Q: The target is a bacterial DUF6922 domain-containing protein.

Target sequence: MEFNKNLFWDVQVETLDLEKHARFIIERVVSRGNRQDWQLLKRVYGKERIRDEAVRIRSLDKKTVSFLSVYLGLEKAEFRCCS

Starting minibinder: NPPPFVLTKENLVKMLKGFLNPNKPPDIVIRVKFLNDPDVPYRVEINKGGKVEIKEFSSSEELMDFLFEHVFQKAEVRTIKVEKDSVVMTLALQ

In silico complex, binder last:
Amino acid sequence: MEFNKNLFWDVQVETLDLEKHARFIIERVVSRGNRQDWQLLKRVYGKERIRDEAVRIRSLDKKTVSFLSVYLGLEKAEFRCCS
Amino acid sequence: NPPPFVLTKENLVKMLKGFLNPNKPPDIVIRVKFLNDPDVPYRVEINKGGKVEIKEFSSSEELMDFLFEHVFQKAEVRTIKVEKDSVVMTLALQ
Repeated sequence: MEFNKNLFWDVQVETLDLEKHARFIIERVVSRGNRQDWQLLKRVYGKERIRDEAVRIRSLDKKTVSFLSVYLGLEKAEFRCCS
Repeated sequence: NPPPFVLTKENLVKMLKGFLNPNKPPDIVIRVKFLNDPDVPYRVEINKGGKVEIKEFSSSEELMDFLFEHVFQKAEVRTIKVEKDSVVMTLALQ
């Protein structure tokens, strides 16, 4: 896994599975990632998977929701964190 | 399947309103100009202490990557001004 290891300071990075832990990885990158992490996220999962997982994240701050809603073409009410 | 993403003046303003923090002193002024050139639709002027850097982007995706790095992750938006062909933001670095 080539995401910045500093995003996962609180877990054993070796135990992260790209498919099983997709939502967790997506949340960390959109909340704390740098440009390279964001670009990698888009390559690994694709826009559709990011959309499907992002709407199911339980907690996102206002700034992150604003970015994602515009990028993904969604209303804020479509996010679990906001409904 | 969703339509191709196009960053417009309207949805950029919507995004930036979610980044607002009016209580932080500004450090940087960024102007996003919307050009009528399909090869270079976006020009960004970055003013930092009177020194101006200009960047141009050929796609909405490239501009969003720039905004992710330089605005969303690194700054708070203090003000937003909408002009005929531009959106101007003042930023406070985190």

All structures and binding outcomes here are computed predictions, not measurements.

What happens with the binder edits N11→Q, H70→D, F72→H and T90→V?

A: N11 rests on target V70, and F72 on target V30, K63, T64 and F67, while H70 and T90 have no steady partner. The mutant is expected to enhance affinity and becomes the working design. D70 forms a salt bridge with target R35. H72 keeps most of the ring packing and hydrogen-bonds to the target's V30 backbone, while Q11 only grazes V70. The new polar contacts may explain the gain, but no edit can be credited alone.

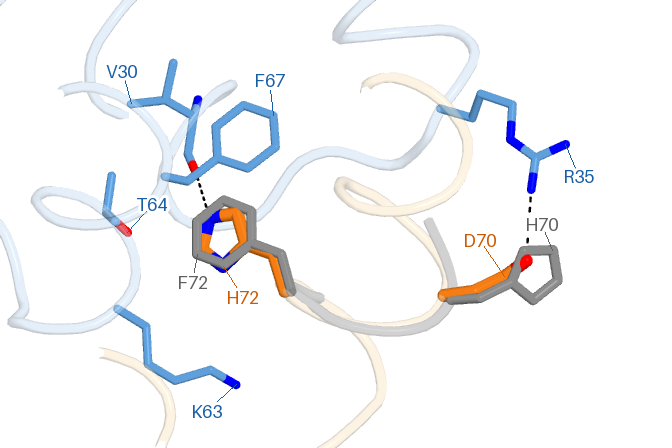
F72→H and H70→D, with old side chains gray, new ones orange, and target V30, R35, K63, T64 and F67 blue. Here and below, any dashes link polar atoms that lie close in one sampled model; the description keeps to bonds found in a majority of the models.

Q: What about E61→K?

A: E61, in the binder's second helix, forms a salt bridge with target K42 and a hydrogen bond with target Y71. Affinity is expected to fall sharply. Lysine loses both bonds and brushes K42, where like charges probably repel.

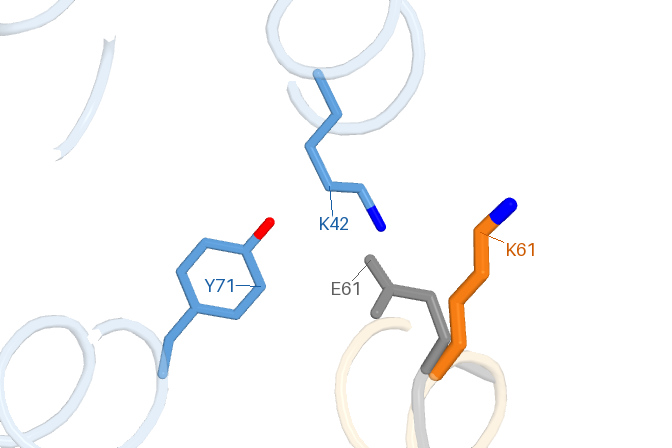
E61→K with target K42 and Y71.

Q: And A75→Q?

A: A75, in the fourth strand, hydrogen-bonds through its backbone to target K63. This edit is expected to reduce affinity. Glutamine keeps that bond, so the contacts do not explain the loss.

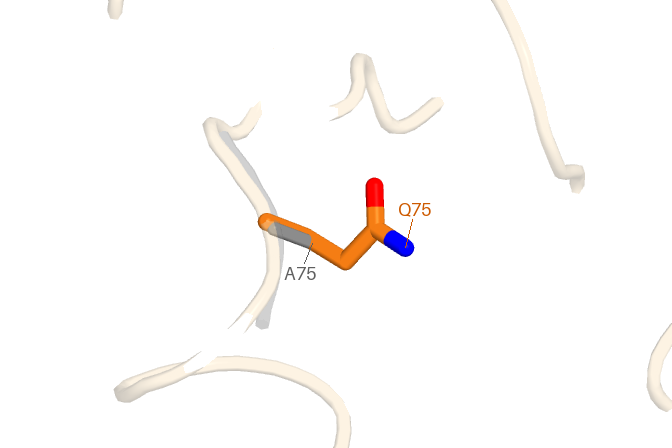
A75→Q, with no target residue near enough to draw.

Q: What does E76→Y do?

A: E76, on the same strand, makes a salt bridge with target K63. Tyrosine is expected to enhance affinity and joins the working design. It lies against K63, which also gains a hydrogen bond from binder Q94. The ring plausibly covers the lysine's hydrocarbon stem while leaving its charged tip available.

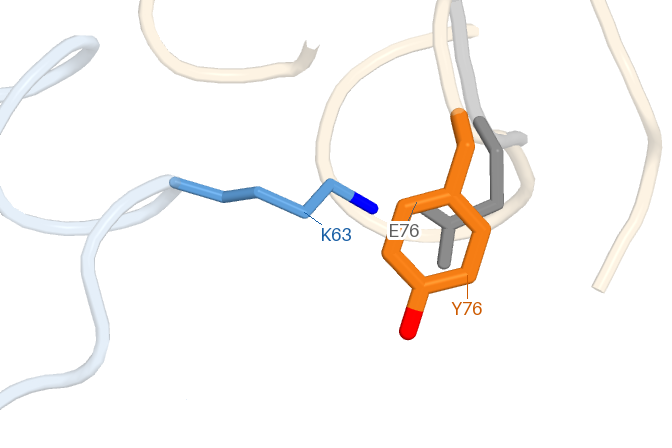
E76→Y with target K63.

Q: How do F19→W, M64→F and D70→Q fare together?

A: F19, in the first helix, touches target K63, S66 and F67. M64 sits against target F67 and Y71, and D70 pairs with target R35. The trio is expected to reduce affinity greatly. W19 gains a hydrogen bond to the K63 backbone but leaves S66, F64 adds target V70, and Q70 loses the salt bridge. That lost charge may matter, or the bulkier rings may disturb the fit.

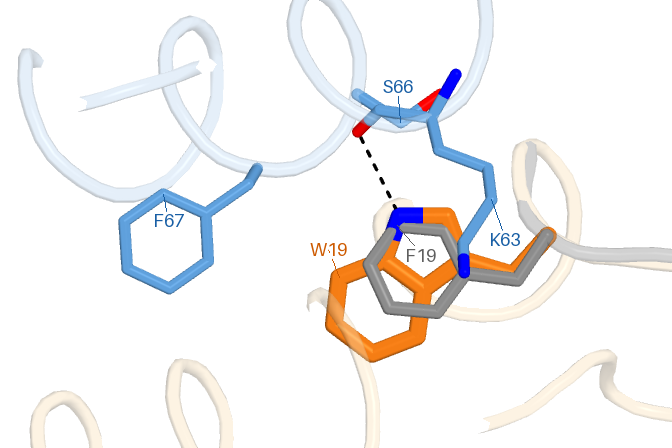
F19→W with target K63, S66 and F67.

Q: What about F19→Q, F68→I, H72→R and Y76→F?

A: F68, in the second helix, nestles among target V30, G33, N34, W38 and F67. F19 and H72 also meet F67, and both join Y76 around target K63. A large reduction in affinity is expected. No reliable bound arrangement emerges, so the new contacts are unknown. Removing rings from several neighbouring sites may leave too little packing.

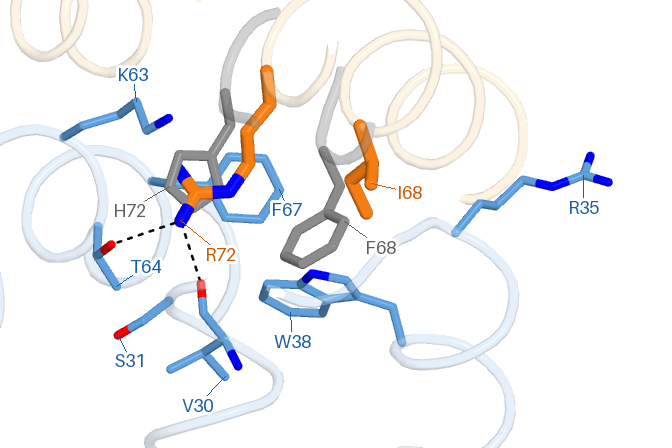
H72→R and F68→I with target V30, W38, K63, F67 and nearby residues.

Q: And F68→L by itself?

A: The phenylalanine spans target V30, W38, F67 and the G33–N34 loop. Leucine is expected to reduce affinity substantially. It holds on to only W38 and F67. Since this edit stands alone, it suggests that hydrophobicity is not enough and the site needs the ring's reach and flat shape.

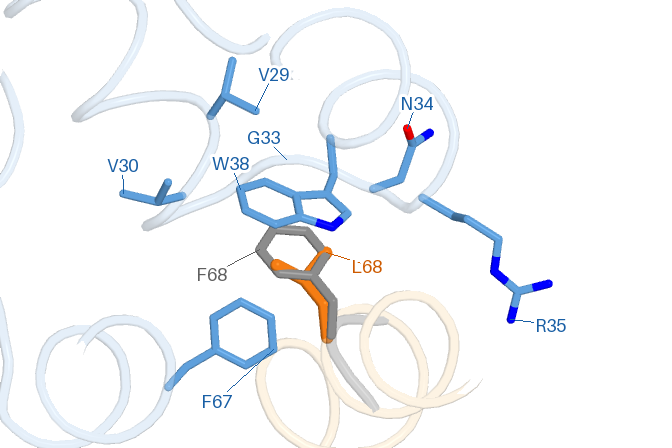
F68→L with target V30, G33, N34, W38, F67 and nearby residues.

Q: What comes of Q11→N, E61→D, H72→L and T79→S?

A: Q11 grazes target V70, E61 bonds to target K42 and Y71, and H72 lies on target K63, T64 and F67, hydrogen-bonding to T64. T79 has no steady partner. Predicted affinity drops steeply. N11 regains its packing on V70, but D61 loses both bonds, and L72 keeps only a backbone bond to K63. Aspartate may be too short despite its matching charge, though its effect cannot be separated from the others.

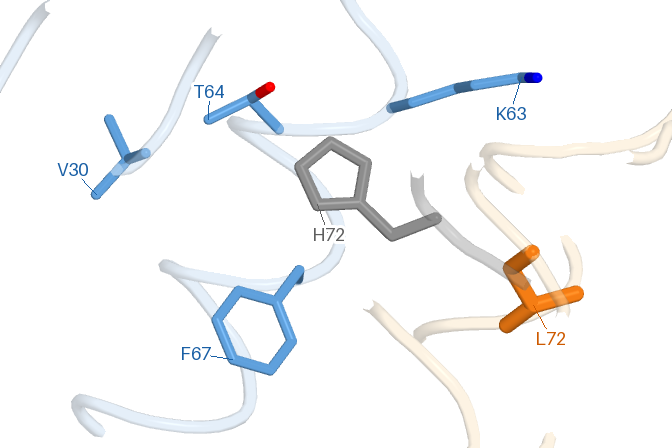
H72→L with target V30, K63, T64 and F67.

Q: What about Y76→V?

A: Y76 leans on target K63. Valine is expected to reduce affinity. It scarcely reaches the lysine, and binder Q94 loses its hydrogen bond there. A short, branched side chain probably cannot supply the ring's broad surface.

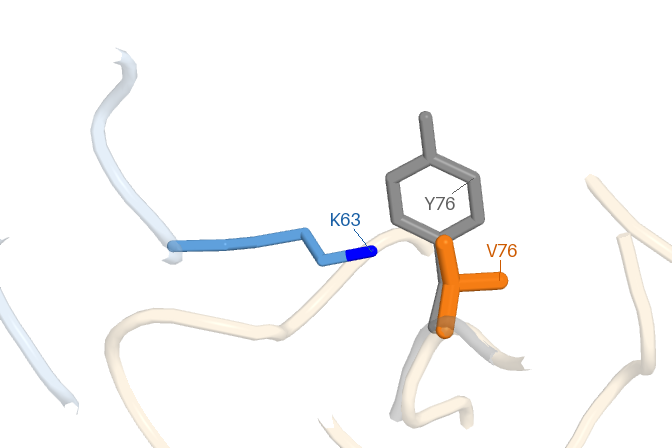
Y76→V with target K63.

Q: How about F19→E, D70→E and Y76→E?

A: F19 covers target K63, S66 and F67, D70 pairs with target R35, and Y76 rests on K63. These edits are expected to reduce affinity sharply. E19 retains only K63, neither E70 nor E76 finds a steady partner, and binder A75 and Q94 lose their bonds to K63. Negative charge near a lysine seems a poor substitute for aromatic packing here.

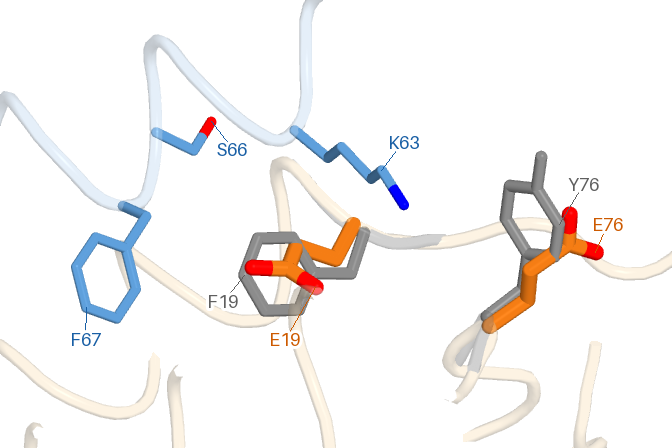
F19→E and Y76→E with target K63, S66 and F67.

Q: What do F5→K, F68→M and A75→V do?

A: F5, in a loop, touches target Y71, F68 fills the site beside target W38, and A75 bonds to target K63. Much lower affinity is expected. K5 lets go of Y71, M68 misses target G33 and N34, and V75 keeps the backbone bond. The missing loop contacts echo leucine at 68, although any of these edits could contribute.

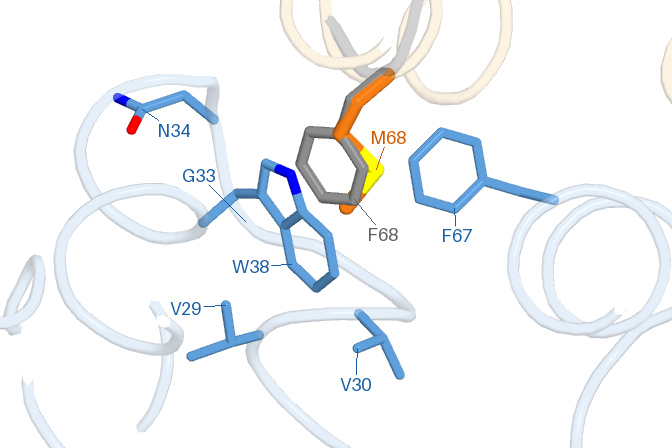
F68→M with target V29, V30, G33, N34, W38 and F67.

Q: And G18→L, M64→Q, L67→E and Q73→F?

A: G18 skims target K62, K63 and S66. M64 sits on target F67 and Y71, and L67 brushes that same phenylalanine. Q73 hydrogen-bonds to the backbone of target V30 and S31. The mutant is expected to reduce affinity greatly, and it cannot be placed on the target with confidence. Possible causes include crowding at 18, polar groups in a hydrophobic patch, and a side chain at 73 unable to hydrogen-bond.

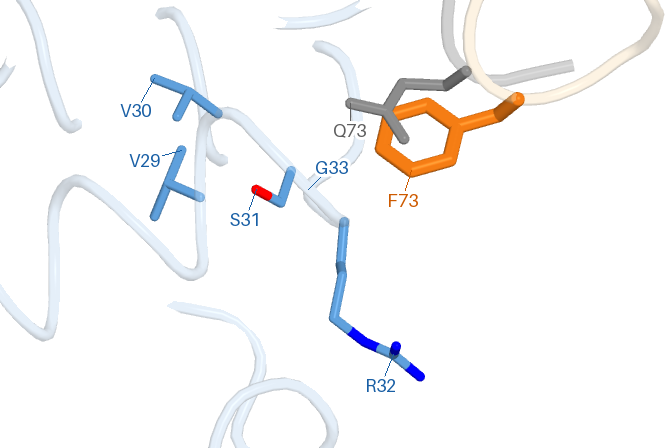
Q73→F laid onto the working design's pose, with target V29 through G33.

Q: What about K14→H, Q73→H and A75→I?

A: K14, in the first helix, forms a salt bridge with target E75. Q73 bonds to target V30 and S31, and binder A75 to target K63. Affinity is expected to fall a long way. H14 loses the salt bridge, H73 keeps the bond to V30 but not S31, and I75 retains its backbone bond. The lost polar links are plausible causes, but neither is isolated.

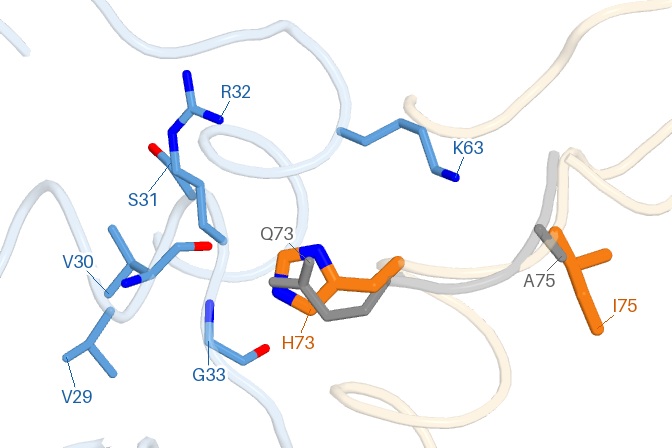
Q73→H and A75→I with target V29 through G33 and K63.

Q: How do Q11→F, K14→F, D70→Y and V71→Y fare?

A: Q11 and V71 lightly touch target V70 and K63, respectively, while K14 and D70 pair with target E75 and R35. This set is expected to reduce affinity markedly. F11 still only grazes V70, F14 settles on target V70 and K76, and binder Y71 makes a backbone bond to K63. Both salt bridges disappear, which probably outweighs the added contacts.

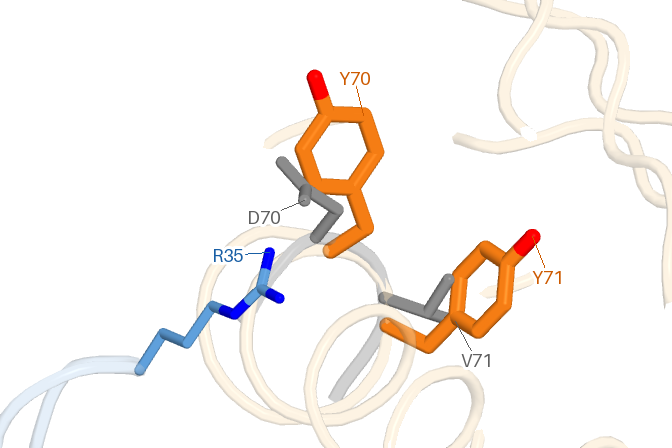
V71→Y and D70→Y with target R35.

Q: What happens with L7→R, Q73→E and Q94→W?

A: The loop residue L7 skims target V70, Q73 bonds to the backbone of target V30 and S31, and Q94 bonds to target K63. A large loss of affinity is predicted. R7 has no steady contact, and W94 merely brushes K63. E73 stays against target R32 and G33 but loses the hydrogen bonds, perhaps because a carboxylate cannot donate to backbone carbonyls as an amide can.

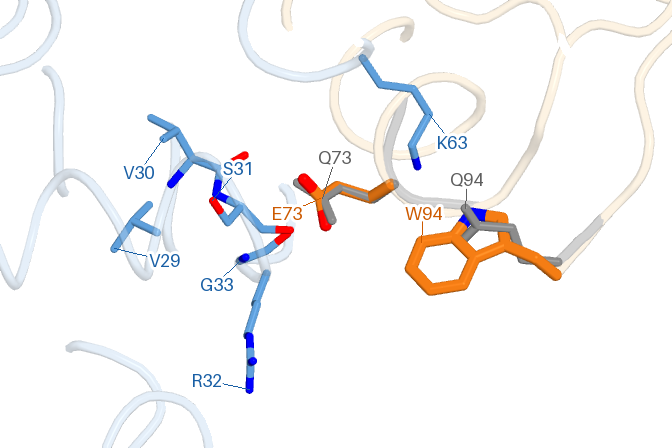
Q73→E and Q94→W with target V29 through G33 and K63.

Q: And P41→Q, F66→W and R78→V?

A: P41 and R78 lie in strands without steady target contact, and F66, in the second helix, just reaches target R35. The mutant is expected to enhance affinity and becomes the working design. None of the new residues steadily touches the target, so the contacts leave this gain unexplained.

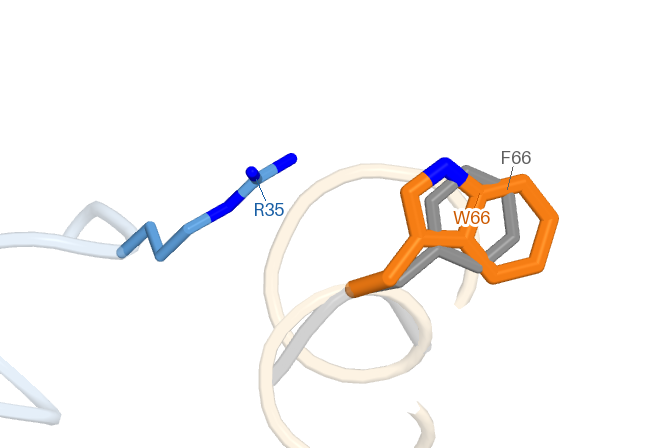
F66→W with target R35.

Q: Which design comes out best overall?

A: This working design, whose predicted affinity is far above that of the start. It carries N11→Q, P41→Q, F66→W, H70→D, F72→H, E76→Y, R78→V and T90→V.

Final sequence: NPPPFVLTKEQLVKMLKGFLNPNKPPDIVIRVKFLNDPDVQYRVEINKGGKVEIKEFSSSEELMDWLFEDVHQKAYVVTIKVEKDSVVMVLALQ

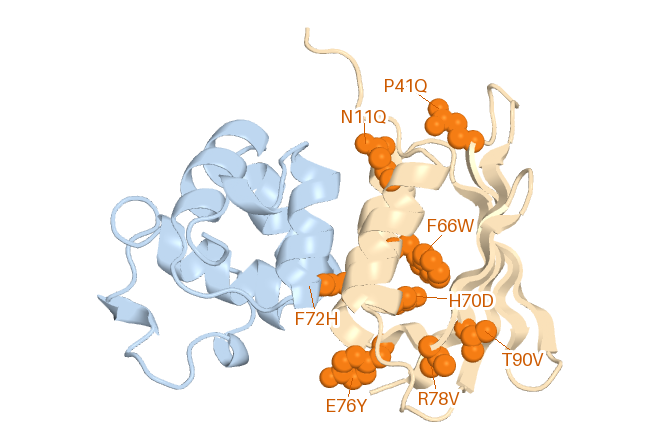
The final complex, with the target pale blue, the binder pale orange, and side chains that differ from the start as orange spheres.

Q: What does this target want from a binder?

A: The predictions favor a hydrophobic centre ringed by well-placed polar groups. Binder F5, M15, F19 and M64 cover the patch formed by target F67, V70 and Y71. Single edits give the clearest preferences: phenylalanine at 68 to reach from target W38 to the G33–N34 loop, glutamate at 61 for target K42 and Y71, tyrosine at 76 against target K63, and alanine over glutamine at 75.

Combined edits more tentatively favor histidine at 72, glutamine at 73 for the target backbone, and lysine at 14 for target E75. Binder D65, never edited, bonds to target W38, Q39 and K42. Aspartate at 70 is less certain, as its salt bridge is not among the final design's contacts.

The predictions disfavor reversing the charge at 61 or giving up the rings at 68 and 76. Less directly, they also argue against putting polar groups in the hydrophobic centre or trading salt bridges and hydrogen bonds for bulk.